# Shaping a minibinder for an ArsR family regulator

The target is an ArsR family transcriptional regulator from Arboricoccus pini, or possibly one domain of it. Its binding site combines the N-terminal region with a leucine-rich helical stretch and an acidic loop.

Target sequence: MPAVLAALSDPTRLALVMVLAEHGEQPWGDFDLRIGKSTFSHHVKVLREAGLLHHRREGTRCWISLRRDLKSGYGEVLAMLLKLAADDPLVAELAATARLPLPA

Starting binder, 88 residues: SPSASDYSEEQLLAMLVLFVAVRQGNRKAVEEARRRLRKLGVSEEMIDKVVAAAEAADPADLGDDDELARRSPRVRDRRLFIKFLESQ

All structures and binding outcomes here come from computer prediction, not measurement. Each variant is made from, and compared with, the working design, the best so far. Residues belong to the binder unless marked as the target's.

## Helix 1 and the contacts of helices 4 and 5

Q: Are Glu10 to Thr and Asp65 to Asn a help, a hindrance, or neither for predicted binding?

A: A help, and both are kept. Thr10 still touches target Tyr74 but gives up Glu10's hydrogen bond to its backbone and contact with target Gly73. Position 65 makes no lasting contact, so the gain is unexplained.

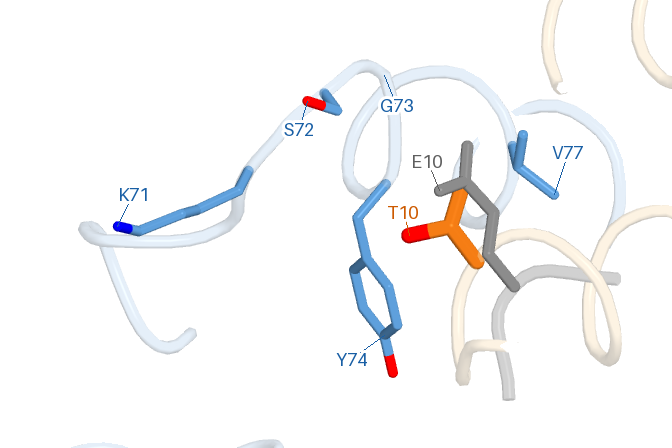
Glu10 to Thr near target Gly73 and Tyr74, with the old side chain gray, the new one orange and target residues blue. Each close-up shows one of several predicted models, with close polar atoms joined by dashes; only those that persist from model to model count as bonds in the text.

Q: With Gln24 to Lys, Leu68 to His and Val75 to Ile, would the binder hold on more firmly?

A: Yes, more firmly in the prediction, and all three carry forward. Lys24 keeps the hydrogen bond to target Leu84's backbone and adds a salt bridge to target Asp87, while His68 and Ile75 retain their predecessors' contacts around target Pro11. The new charge pair may help, though it is not tested alone.

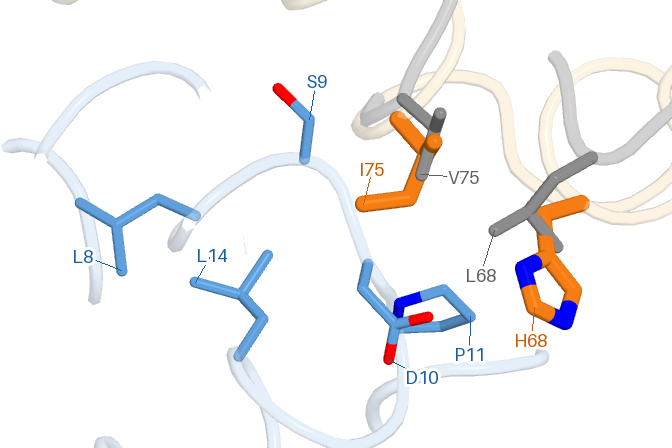
Val75 to Ile and Leu68 to His beside target Ser9, Asp10 and Pro11.

Q: Is a variant with Val17 to Leu, Glu32 to Asp, Arg74 to Tyr and Phe81 to Asn predicted to improve on the working design?

A: No, a large step backward. The original residues touch target Leu5, Met80, Leu81, Ala85 and Asp88. The variant cannot be placed reliably, so its contacts offer no explanation.

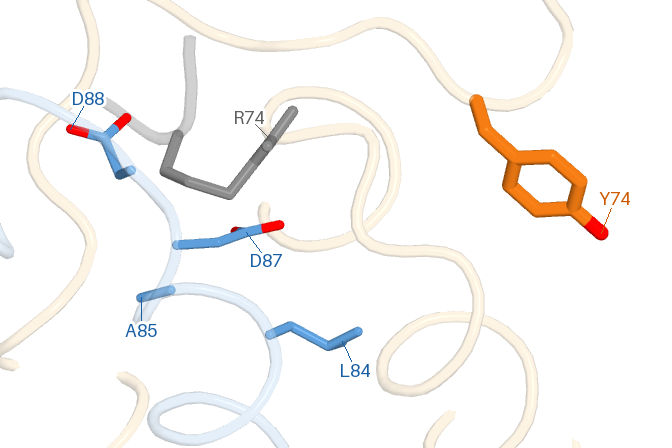
Arg74 to Tyr, overlaid on the earlier design's pose, near target Ala85 and Asp88.

Q: I'm curious: do Leu13 to Val and Ala14 to Trp leave the target bound more firmly?

A: No, far less firmly, as modelled. Leu13 rests against target Val4 and Tyr74, and Ala14 against target Val77, but the variant has no dependable placement. Valine may reach too little of this nonpolar surface, or tryptophan may crowd it.

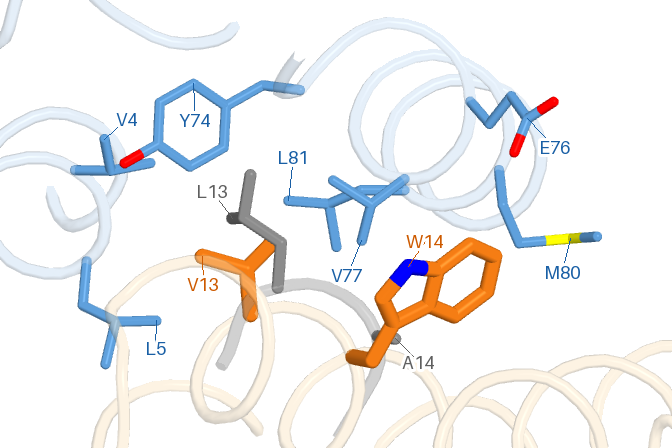
Leu13 to Val and Ala14 to Trp near target Val4, Tyr74 and Val77.

Q: What is your verdict on Leu13 to Phe, His68 to Tyr and Glu86 to Gln: help, hindrance, or neither?

A: A large predicted hindrance. Phe13 additionally reaches target Leu8, Val77, Leu78 and Leu81, and Tyr68 adds target Leu90. However, position 86 lets go of target Met1, Ala4 of target Pro2, and Phe81 of target Leu5. Extra bulk may come at the expense of the fit around the target's N-terminus.

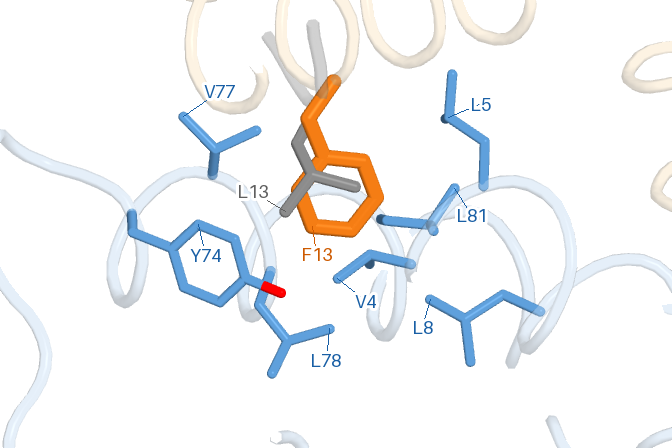
Leu13 to Phe among target Val4, Leu8, Tyr74 and Leu78.

Q: If we changed only Arg74 to Ile, would the binder hold on more firmly?

A: Yes, it is predicted to, and Ile74 joins the working design. Both residues touch target Ala85 and Asp88, hydrogen bonding to the latter through their own backbone. Elsewhere, Glu9 gains hydrogen bonds to the backbone of target Ala3 and Val4. A compact nonpolar side chain may sit better beside target Ala85 than a long, charged one.

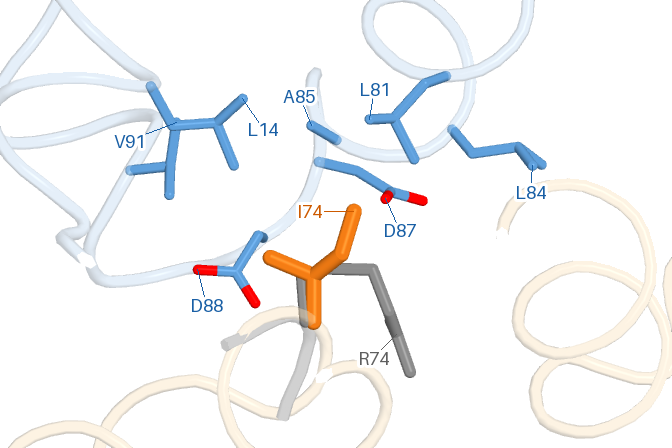
Arg74 to Ile near target Leu14, Ala85 and Asp88.

Q: Would you expect Leu12 to Gln, Glu32 to Pro, Ser72 to Ala and Ile74 to Asn to be an improvement?

A: No, the prediction is a large setback. Gln12 loses target Leu5, and Ala72 cannot supply serine's hydrogen bond to target Asp88. Proline may also disturb helix 2. Asn74 adds hydrogen bonds to target Leu84 and Asp88 without rescuing the combination.

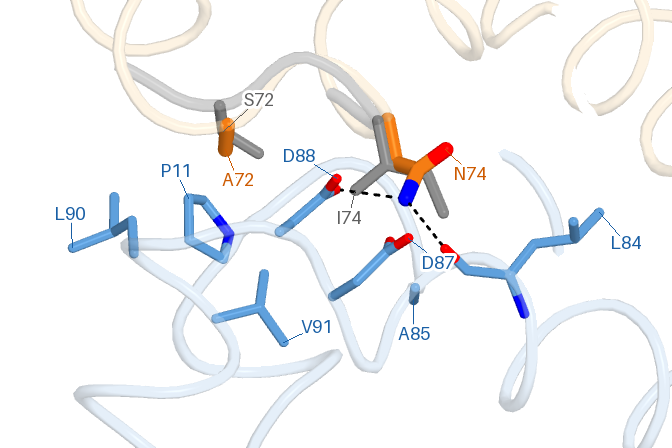
Ile74 to Asn and Ser72 to Ala near target Leu84, Asp88 and Leu90.

## Along helices 1 and 2

Q: I wonder, does Met15 to Gln leave the target bound more firmly?

A: No, about as firmly in the model, so Met15 stays. Neither side chain makes steady contact with the target, which probably explains the indifference.

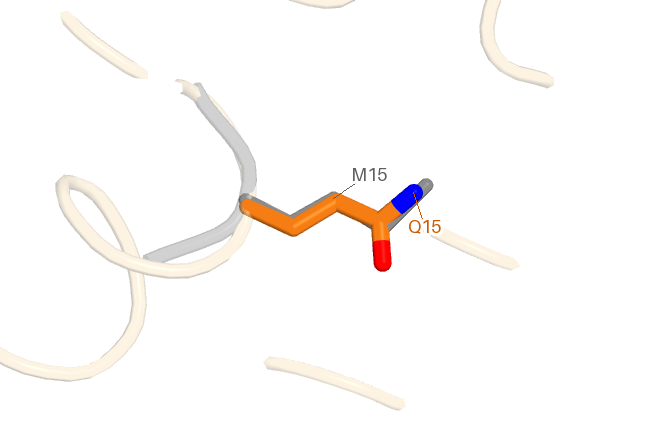
Met15 to Gln, with no target residue close enough to draw.

Q: Could you judge Leu13 to Arg, Leu16 to Phe and Lys24 to Arg: help, hindrance, or neither?

A: A severe hindrance to predicted binding. In the working design, Leu13 meets target Tyr74, Val77 and Leu78, Leu16 meets target Leu81, and Lys24 pairs with target Asp87. The variant's position is uncertain, but burying a charge at position 13 is a plausible cost.

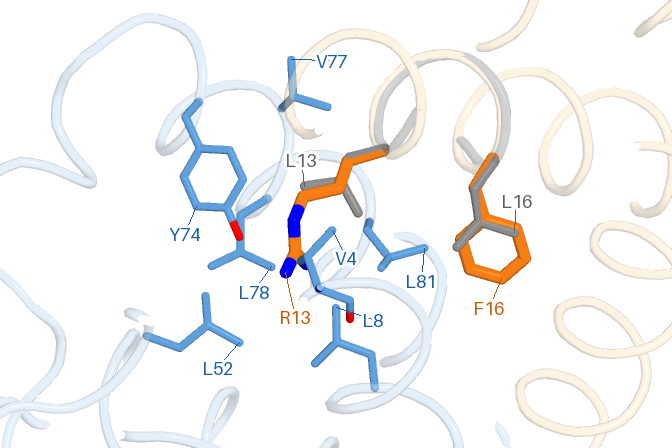
Leu13 to Arg and Leu16 to Phe, overlaid on the earlier design's pose, near target Tyr74, Leu78 and Leu81.

Q: Given Glu9 to Leu and Leu12 to Ile, would the binder grip more firmly?

A: No, its computed grip is much weaker. Leu9 touches target Val4 and Tyr74 but cannot make glutamate's hydrogen bonds to the target backbone. Ile12 keeps target Leu5 while trading target Pro2 for Met1. Either the lost polarity or the altered branching could matter.

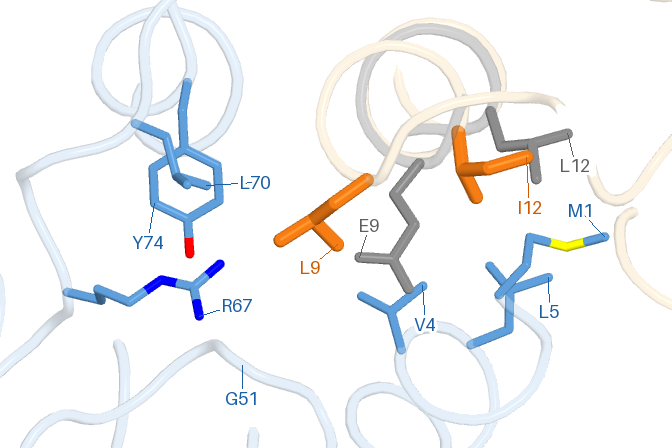
Glu9 to Leu and Leu12 to Ile near target Met1, Val4, Leu5 and Tyr74.

Q: Are Ala21 to Glu and Ala29 to Gln predicted to improve on the working design?

A: No, the result is roughly equal, and neither is kept. Both alanines only graze target Leu84; Glu21 settles against it, while Gln29 has no lasting contact. These seem to be peripheral positions with room for polar groups.

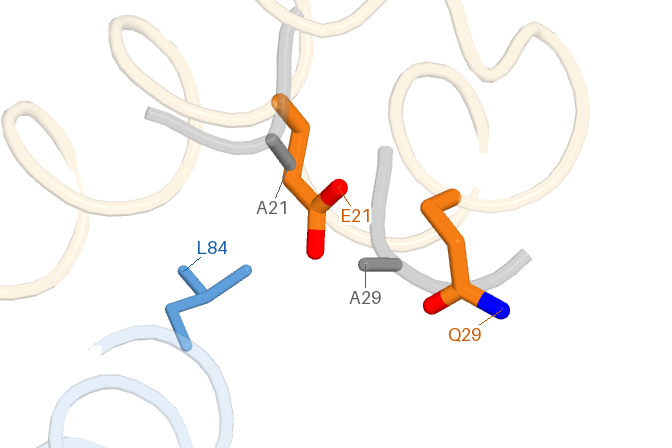
Ala21 to Glu and Ala29 to Gln near target Leu84.

## Helix 5 and the surrounding surface

Q: Do Leu13 to Arg, Arg36 to Gly, Pro73 to Leu and Arg78 to Met leave the target held more firmly?

A: No, far less firmly by prediction. Arg13 abandons target Tyr74, Val77 and Leu78 for Val4, and Gly36 loses the salt bridge to target Glu76. Leu73 trades contact with target Pro89 for a backbone hydrogen bond to target Asp88, and Met78 picks up target Leu8. Charge at position 13 is again suspect, though not isolated.

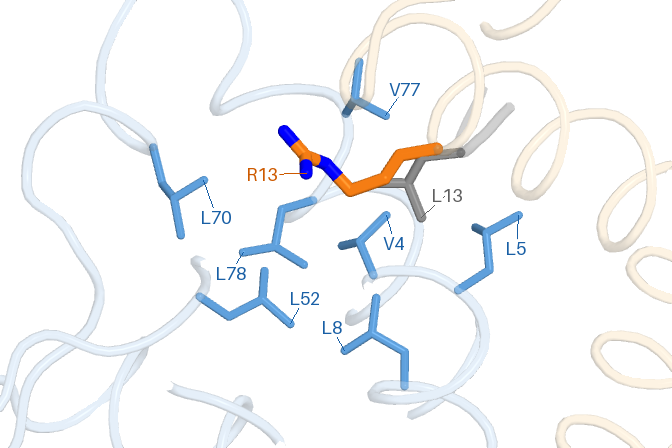
Leu13 to Arg near target Val4, Val77 and Leu78.

Q: Would you call Ala21 to Val, Ser72 to Gly and Arg78 to Lys a help, a hindrance, or neither?

A: A hindrance, as modelled. Val21 leans on target Leu84 and Lys78 adds a hydrogen bond to target Ser9, but Gly72 loses the bond to target Asp88 and the packing against target Leu90. A looser binder loop may outweigh the gains.

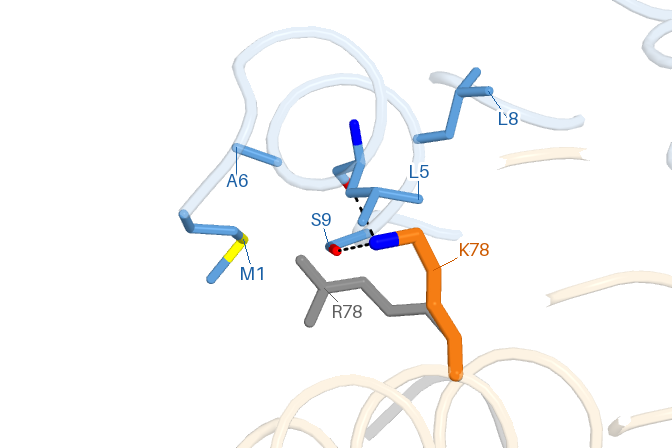
Arg78 to Lys near target Leu5, Leu8 and Ser9.

Q: With Lys24 to Ser, Arg36 to Leu, Ile74 to Phe and Arg78 to Ile, would the hold be firmer?

A: No, the predicted hold is about as firm as before, and none is kept. The salt bridges to target Asp87 and Glu76 disappear, as does Arg78's hydrogen bond to target Leu5's backbone. Phe74 newly reaches target Leu14, Leu81 and Leu84, so nonpolar packing may offset the polar losses.

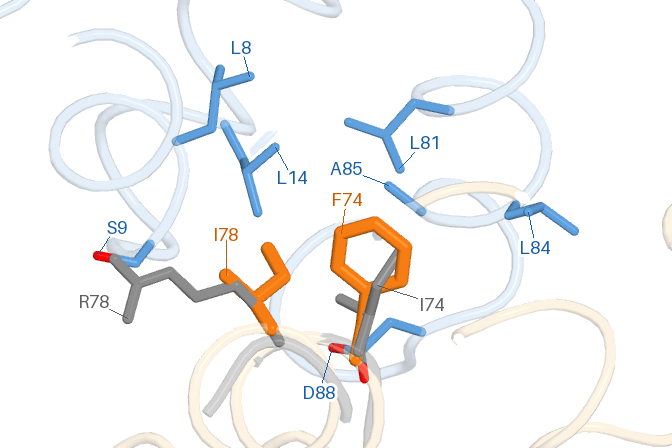
Ile74 to Phe and Arg78 to Ile near target Ser9, Leu14, Leu81 and Leu84.

Q: Is Arg35 to Ala predicted to be an improvement?

A: No, roughly equal, so Arg35 stays. Unlike neighbouring Arg36, it makes no steady target contact, and neither does alanine.

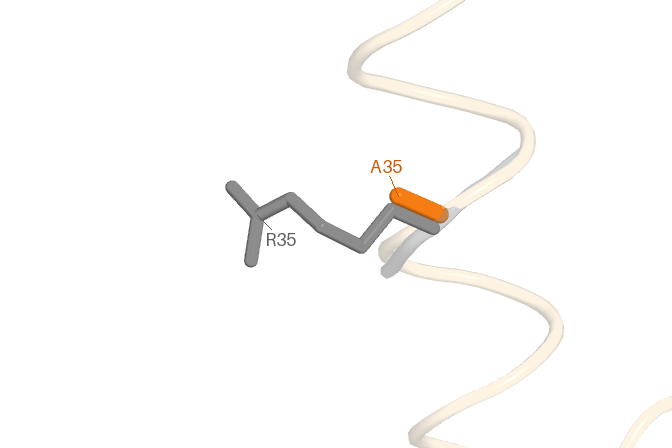
Arg35 to Ala, with no target residue within drawing distance.

Q: I'm curious whether Thr10 to Glu, Glu45 to Ala, Asp64 to Pro and Arg78 to Ile leave the target bound more firmly. Do they?

A: Yes, more firmly in the prediction, and all four are kept. Ile78 exchanges the hydrogen bond to target Leu5 for nonpolar contact with target Leu8. The restored Glu10 regains target Gly73, and Glu9 forms a salt bridge with target Arg68 while losing its hydrogen bonds to the target backbone. Positions 45 and 64 stay clear of the target. No single replacement can claim the gain.

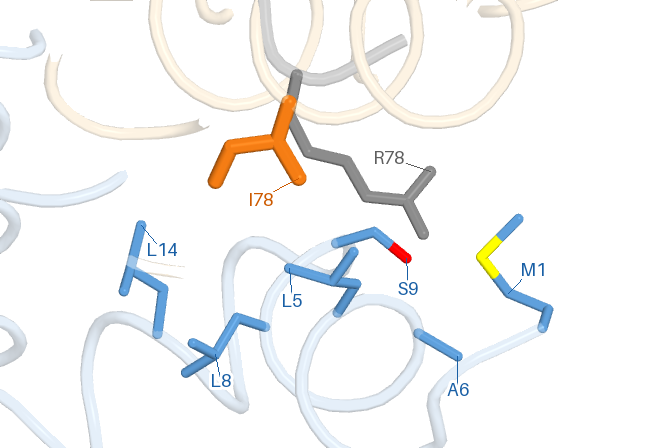
Arg78 to Ile near target Leu5, Leu8 and Ser9.

## The whole interface

That variant is the best overall, with far better predicted binding than the starting design.

Final sequence: SPSASDYSEEQLLAMLVLFVAVRKGNRKAVEEARRRLRKLGVSEAMIDKVVAAAEAADPADLGPNDEHARRSPIIRDIRLFIKFLESQ

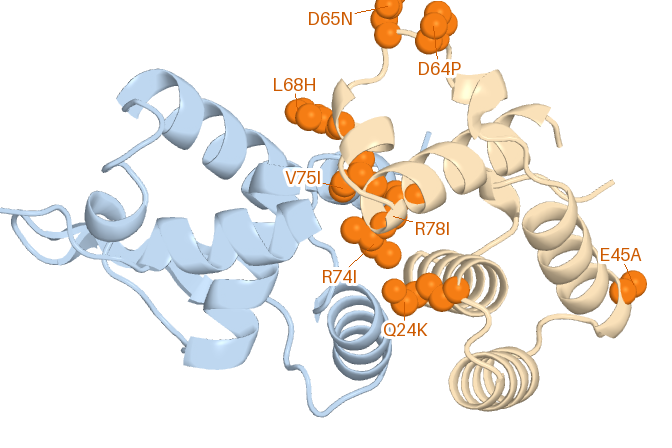
The final complex, with the target pale blue, the binder pale orange and side chains that differ from the start as orange spheres.

The predictions favor a nonpolar face on helix 1, with Leu12 against target Pro2, and Leu13, Leu16, Val17 and Val20 along the target's helix from Tyr74 to Leu84. On helix 5 they favor Ile74 beside target Ala85, the only gain traced to a single replacement, with Ile75 and Ile78 covering target Leu8 to Pro11.

Around this core, the favored design matches polar partners: Glu9 with target Arg68, Lys24 with target Asp87, Arg36 with target Glu76, and Ser72 with target Asp88. Positions 15 and 35 appear tolerant.

The predictions argue against making Leu13 smaller, aromatic or charged, removing Ser72's hydroxyl, or making Glu9 nonpolar, although each warning comes from combined replacements. They favor side chains that fit their surroundings over ones that merely touch more of the target.